# Side chains at a minibinder interface

A tryptophan on a β-strand offers its broad indole ring to any partner approaching this site on the target, a cytoplasmic protein or perhaps one domain of it. The site also includes threonines, a pair of helical leucines and charged residues of both signs.

Target sequence: MSINKRWLTFVLSDDGSFDELIIKIELAFKHKLICIDDEGRYIASADLDEFSINVIDKVDRLSKLLCDEDYTLKITIYSEEYFNDEFEEYIKKILHKNGIQWKRCVWTPDKLAC

Starting minibinder, 74 residues: SEELEEMTDDNAVDFLRSFDLRRDVRRYMFQGLSNRQIVALVLPKVMKYLNGYMEESIALAIVERAVATLARRQ

The predicted pose of the binder on its target:
């Protein structure tokens, strides 16, 4: 049986630099992020026991045409007890308290999917 | 399914964001691949990430919508 997990993805509306966003996320989750260069795109990541986070730069340094409009915060959730609205609200509360604005939030697959 | 009926174009594109595949789709589009060709390349990667958590027919419909949406916005 495959490992059961969900992705909770936020499209951020933060207008600062990627470095400034990383600092905000590190403070928000109380964890240092490790930044890698993924073929010209920076991705900053941390693994927090029950979930992991990835902060994905909107700038593509290889091609202007590949740039995104917004930064992305991807949360990978490994524990079924967090596939629910309570966890979503917990994350939203953390983002709000730390001045990290977002415009869209999506579960993949849906939190109630079997 | 209910998920497909309630999904917006933005949500379909955001589905690709969850797997870091929006960049791949745009790269393939820049290379001149058709929507069908792009879906054929992207769907196996999505299914690998999902690892059985979503039926392939549902994932296919979402990916098709996401690719079509990105193509219209270009």
């Amino acid at each position: 049986m495959s490992i059961n997990k969900r992705w909770l993805t936020f499209v951020l509306s933060d207008d600062g630099s990627f470095d400034e966003l990383i600092i905000k996320i590190e403070l928000a989750f109380k964890h240092k992020l490790i930044c890698i260069d993924d073929e010209g795109r920076y991705i900053a990541s941390a693994d927090l026991d029950e979930f992991s986070i990835n902060v994905i730069d909107k700038v593509d340094r290889l091609s202007k045409l590949l740039c995104d409009e917004d930064y992305t915060l991807k949360i990978t959730i490994y524990s079924e007890e967090y596939f629910n609205d309570e966890f979503e609200e917990y994350i939203k509360k953390i983002l709000h308290k730390n001045g990290i604005q977002w415009k869209r939030c999506v579960w993949t697959p849906d939190k109630l999917a079997c | 399914s209910e998920e497909l009926e309630e999904m917006t174009d933005d949500n379909a594109v955001d589905f690709l964001r969850s797997f870091d595949l929006r960049r791949d789709v745009r790269r393939y589009m820049f290379q001149g691949l058709s929507n069908r060709q792009i879906v054929a390349l992207v769907l196996p990667k999505v299914m690998k990430y999902l690892n059985g958590y979503m039926e392939e027919s549902i994932a296919l419909a979402i990916v098709e919508r996401a690719v079509a949406t990105l193509a219209r916005r270009q």

All structures here are computed, as is every verdict on whether binding rises, falls or holds steady; nothing is measured.

Binder helix 2 lies across the target strands bearing W7, R104 and T108. Helix 3 faces target D38, R41, L65 and L66, while helix 4 and the following loop approach the target's N-terminal segment. Substitutions are always in the binder, and each design is compared with the parent sequence, the best design up to that point.

## 1. E3I+R22V

E3I+R22V is predicted to be advantageous. In helix 1, E3 sits near the like-charged target D110, whereas isoleucine rests against target A113. In helix 3, R22 gives up salt bridges to target D68 and E69, and valine makes no lasting contact. Binder R17 now pairs with D68, releasing its hydrogen bond to target T72. Relief of repulsion may contribute, but neither substitution is tested alone. Both are carried forward.

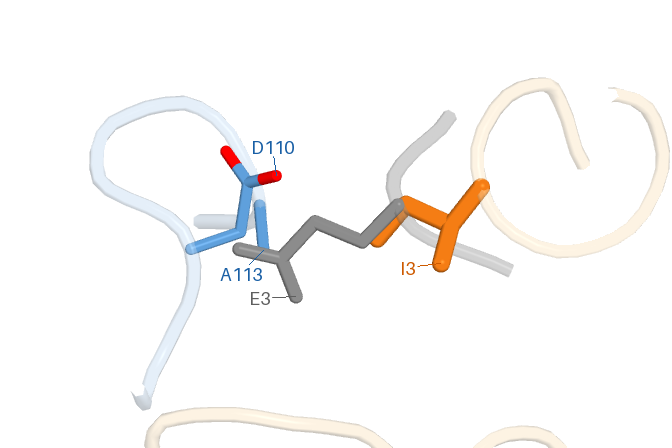
E3I beside target D110 and A113, with the old side chain gray, the new one orange and target residues blue. Each close-up shows one of several predicted models, with close polar atoms joined by dashes; a bond that most other predictions lack is treated as absent in the text.

## 2. D10I+R23V

D10I+R23V comes out far behind in the prediction. In the parent sequence, D10 of helix 2 forms a salt bridge with target R104, and R23 of helix 3 does so with target D38 and D60. Hydrophobic side chains cannot supply these interactions. The variant cannot be placed reliably on the target, so its contacts are unknown, and it is discarded.

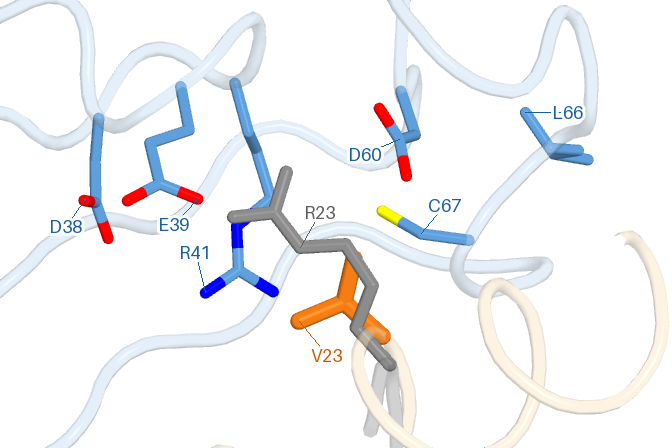
R23V among target D38, E39, R41, D60 and L66.

## 3. Y49E

Y49E is expected to enhance affinity. The helix 4 tyrosine only grazes target W7, while glutamate lies against that ring and adds a salt bridge to target K5. Glutamate plausibly suits both neighbors, offering methylene groups to the indole and a carboxylate to the lysine. It joins the parent sequence.

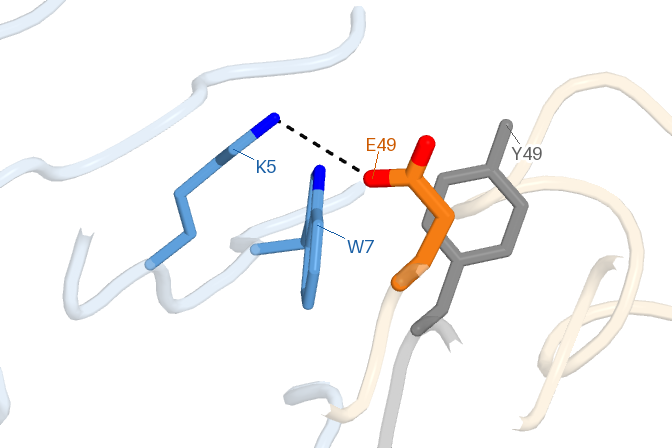
Y49E next to target K5 and W7.

## 4. R23K

The predicted effect of R23K is strongly negative. Arginine pairs with target D38 and D60, hydrogen-bonds to the backbone of D38 and E39, and leans on target R41. Lysine keeps only the D38 backbone bond. Positive charge alone appears insufficient, perhaps because an ammonium group cannot span as many acceptors as a flat guanidinium. Arginine stays.

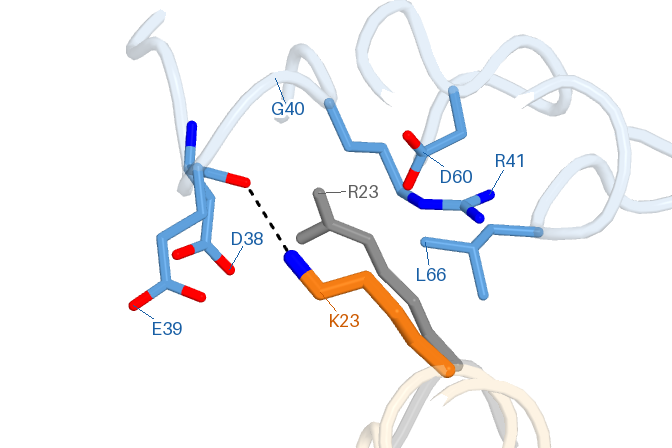
R23K with target D38, E39, R41 and D60.

## 5. R23S

R23S underperforms severely in silico. No dependable model of the complex emerges, so the explanation rests on what is removed: a short, neutral serine is unlikely to bridge target D38 and D60 as arginine does. The parent sequence stands.

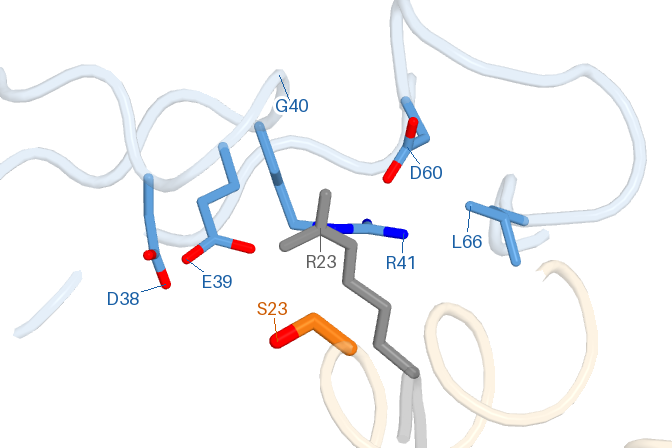
R23S near target D38, R41, D60 and L66.

## 6. D10E+E49L

D10E+E49L is predicted to be highly damaging. E10 preserves both the packing and the salt bridge with target R104. L49 still touches target W7 but cannot pair with K5. That lost charge pair is a reasonable suspect given design 3, although the longer acid at position 10 may also carry a cost. Neither substitution is kept.

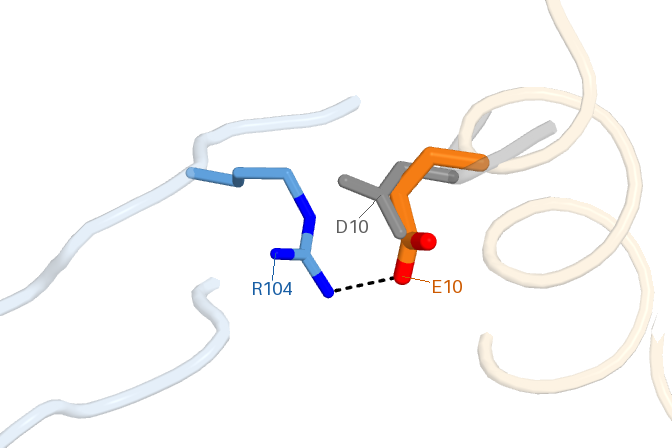
D10E facing target R104.

## 7. D10F+F19Y

D10F+F19Y is expected to reduce affinity sharply. Both positions lie in helix 2. F10 remains against target R104 but forfeits the salt bridge, while Y19 touches target W7 and T108 just as phenylalanine does. The missing charge, the added hydroxyl or both could be responsible. The pair is dropped.

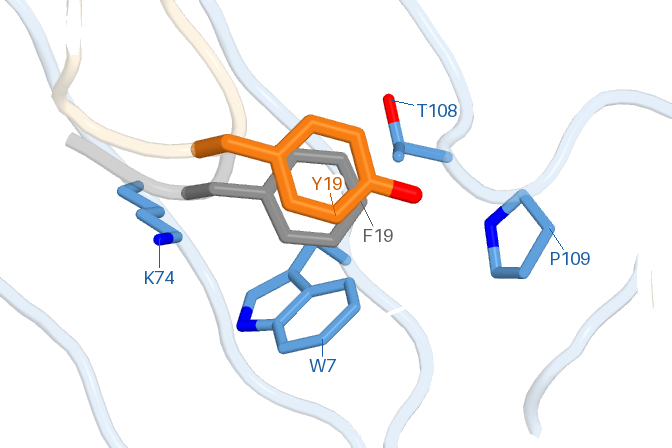
F19Y with target W7, K74, T108 and P109.

## 8. R23T+Y53N

The prediction puts R23T+Y53N far behind. T23 hydrogen-bonds to target R41 and touches D60, but arginine's salt bridges are gone. In the loop after helix 4, N53 trades tyrosine's contacts with target N4 and R6 for hydrogen bonds to the backbone of target I3 and K5. Binder E49 also loses its bridge to K5. Losing arginine fits the earlier results, though the share due to Y53N is unknown. The parent sequence is unchanged.

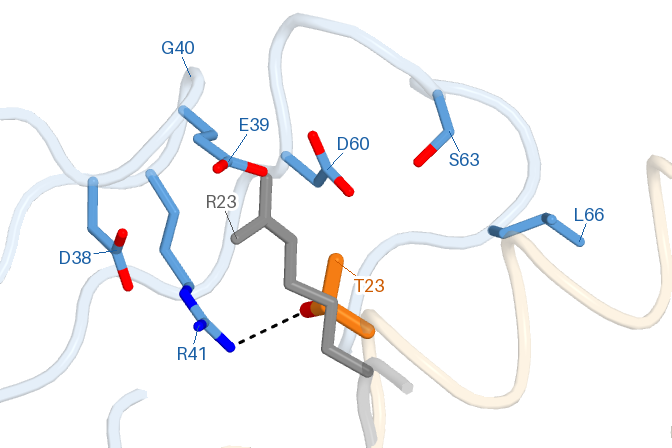
R23T amid target D38, R41, D60, S63 and L66.

## 9. F15L

F15L has a large negative predicted effect. The helix 2 phenylalanine sits against target T108, which leucine scarcely reaches. Salt bridges from binder R26 to target D68 and from binder E49 to target K5 also disappear. These distant losses suggest that the ring helps seat the whole binder, and F15 is retained.

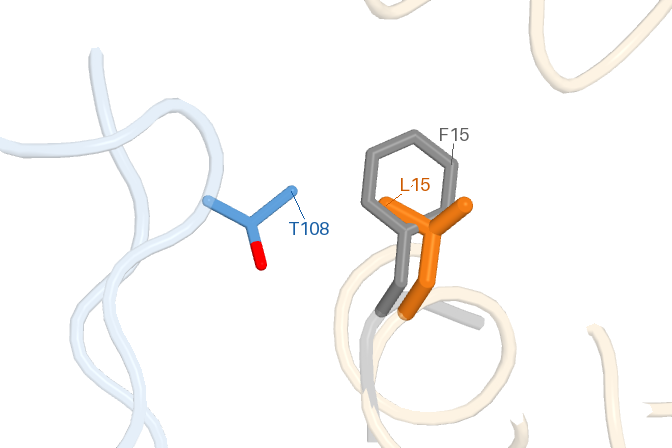
F15L opposite target T108.

## 10. Y53Q

Y53Q outperforms the parent sequence in silico. The loop tyrosine contacts target N4 and R6 and hydrogen-bonds to N4. Glutamine stays against N4, reaches target P109, and hydrogen-bonds to R6 and the backbone of target K5. Binder M54 also gains contact with P109, and binder F30 with target L66. A flexible amide may match the polar groups here better than a rigid phenol. Q53 is carried forward.

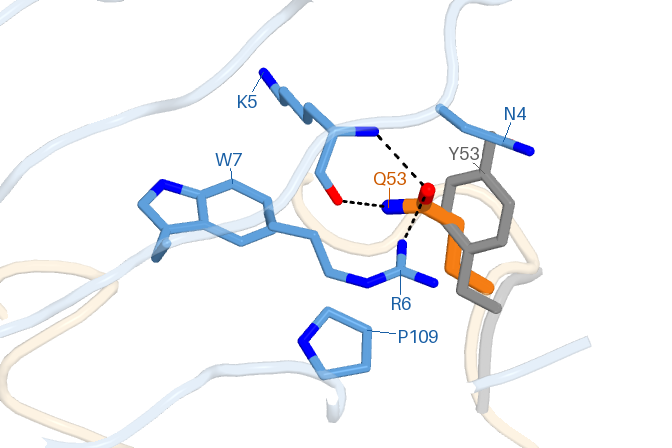
Y53Q alongside target N4, K5, R6, W7 and P109.

## 11. D20K

D20K is predicted to be damaging. D20, in the loop between helices 2 and 3, lies near the acidic target D38 but forms a salt bridge with target R41. Lysine instead touches target I56 and brings its charge close to target K74. Exchanging an attraction for a new repulsion probably outweighs the escape from D38, and aspartate remains.

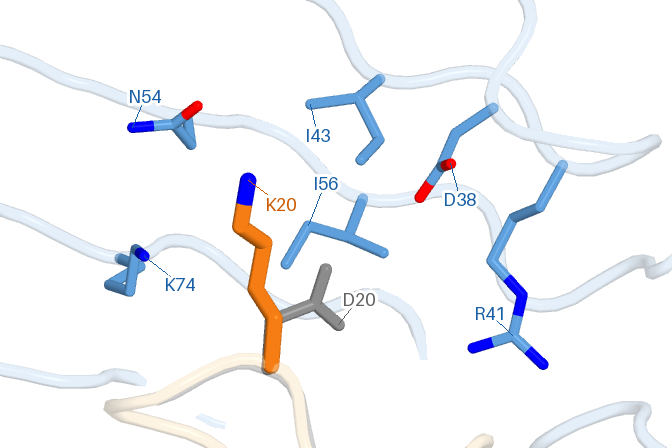
D20K with target D38, R41, I56 and K74.

## 12. R26M

R26M is expected to reduce affinity. From helix 3, arginine rests on target L66, hydrogen-bonds to the C67 backbone and pairs with D68. Methionine merely brushes L66. The position seems to need arginine's polar tip as well as its aliphatic stem, and the substitution is not adopted.

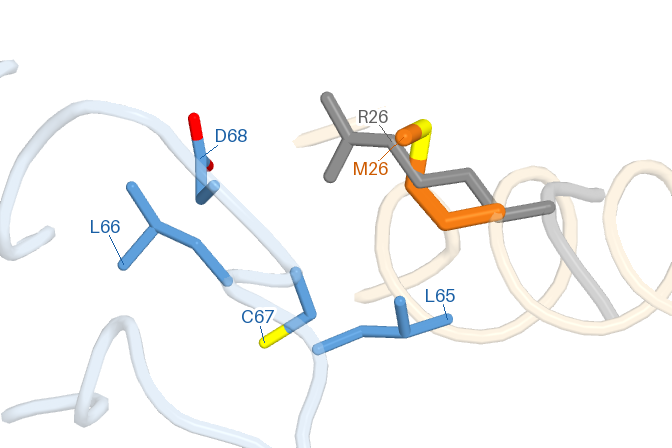
R26M beside target L65, L66, C67 and D68.

## 13. D20L+R23K

D20L+R23K comes out behind in the prediction. L20 exchanges the salt bridge with target R41 for packing against target I56 and K74. K23 loses the salt bridge to target D38, but here it keeps the one to D60, touches L66 and bonds to the backbone of D38 and E39. This may explain why the setback is milder than in design 4, although position 20 and the parent sequence also differ. Both substitutions are left out.

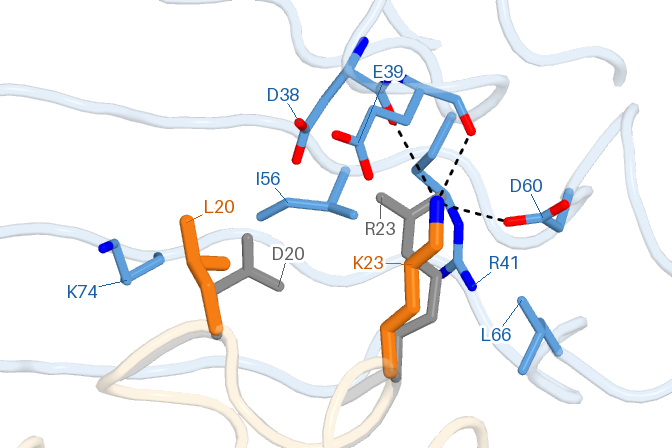
D20L+R23K among target D38, R41, I56, D60, L66 and K74.

## 14. R23N

For R23N, the predicted effect is strongly negative. Asparagine hydrogen-bonds to target R41 but lets go of D38, D60 and L66. Binder D20 also switches partners, from target R41 to K74. A short, neutral amide appears unable to replace arginine's network, and the design is set aside.

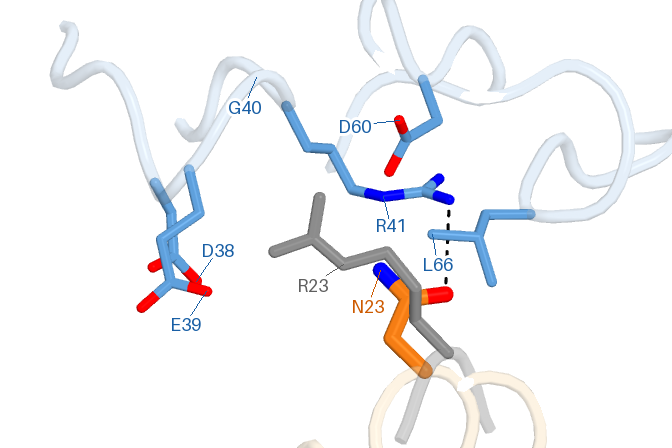
R23N surrounded by target D38, E39, R41, D60 and L66.

## 15. R23A

R23A is expected to reduce affinity greatly. Of arginine's contacts, alanine retains only the packing against target R41. Binder R27 takes over a hydrogen bond to the target D38 backbone, but D20 again turns to target K74, and R26 loses its bond to target C67. Arginine may therefore also help organize its neighbors, and it stays in place.

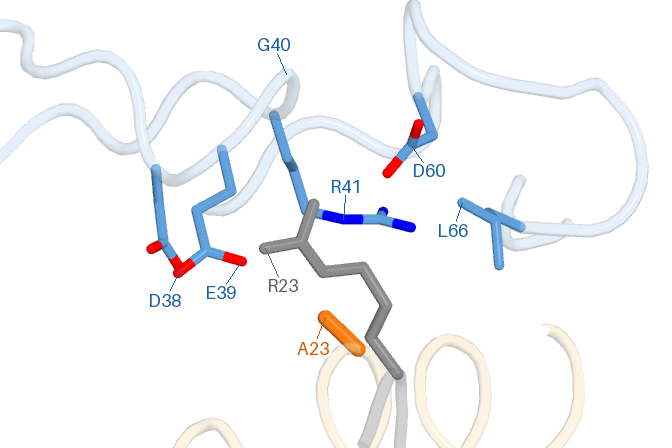
R23A with target D38, G40, R41, D60 and L66.

## 16. F30L

F30L is predicted to be tolerated, finishing about level with the parent sequence. Either side chain reaches from helix 3 to target L65 and L66, which suggests that this patch needs hydrophobic cover but not an aromatic ring. With no clear gain, F30 is kept.

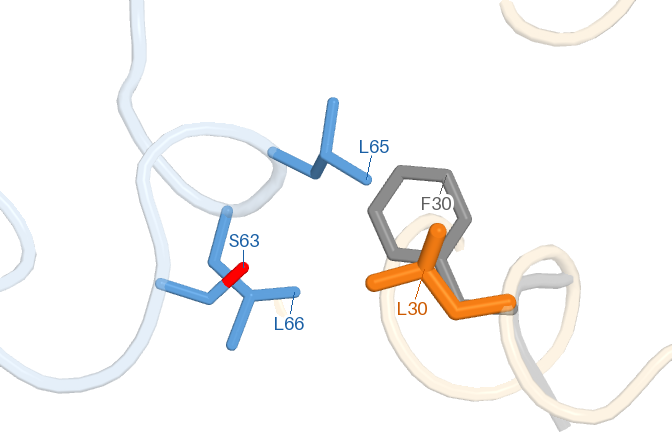
F30L near target S63, L65 and L66.

## 17. R23Q

R23Q underperforms by a wide margin in silico. Glutamine lies against target R41 and hydrogen-bonds to the L66 backbone, but the salt bridges to target D38 and D60 are lost. As with alanine, binder D20 shifts to target K74 and R26 releases the target C67 backbone. Length and polarity without charge seem inadequate, and the parent sequence stands.

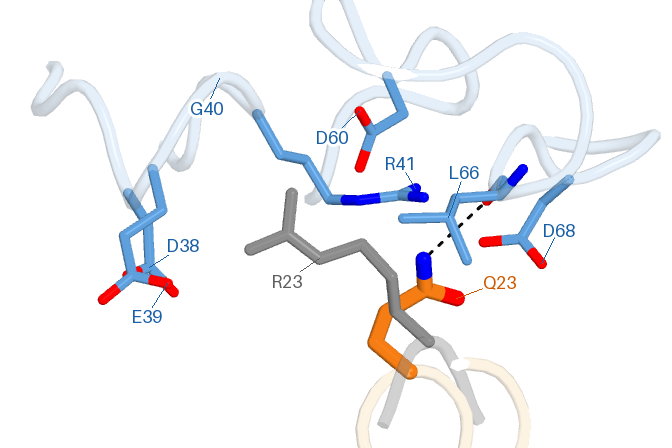
R23Q amid target D38, R41, D60, L66 and D68.

## The resulting binder

The best overall is design 10, which carries E3I+R22V+Y49E+Y53Q. It comes out far ahead of the start in the prediction, and its interface is modelled with confidence.

Final sequence: SEILEEMTDDNAVDFLRSFDLVRDVRRYMFQGLSNRQIVALVLPKVMKELNGQMEESIALAIVERAVATLARRQ

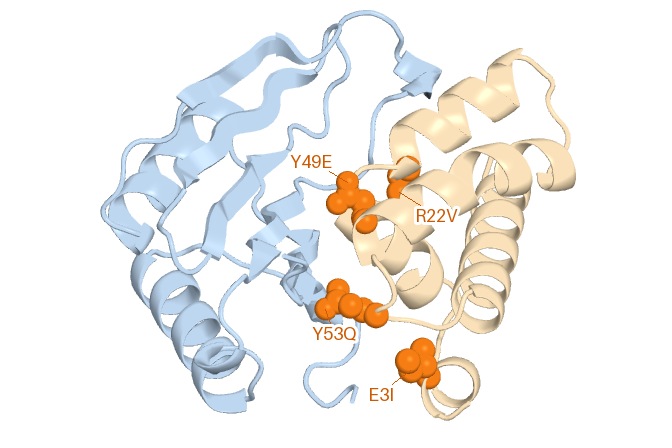
The whole final complex, with the target pale blue, the binder pale orange and side chains that differ from the start as orange spheres.

## What this target wants

The predictions most consistently favor arginine at binder position 23, where it links target D38 and D60 while lying against R41 and L66. Every design that replaces it falls behind, even with lysine. Nearby, they favor aspartate at 20 for target R41, arginine at 26 for target C67 and D68, and either phenylalanine or leucine at 30 to cover target L65 and L66.

Along helix 2, they prefer phenylalanine to leucine at 15, against target T108. The best model also keeps binder D10 paired with target R104 and binder F19 against target W7, though these positions are varied only in combinations. Toward the target's N-terminus, glutamate at 49 serves both K5 and W7, and glutamine at 53 supplies hydrogen bonds. Isoleucine at 3 and valine at 22 are favored as a pair.

The changes to avoid, by these predictions, are giving up either arginine at 23 or 26, placing a positive charge at 20 beside target K74, and shrinking the side chain at 15.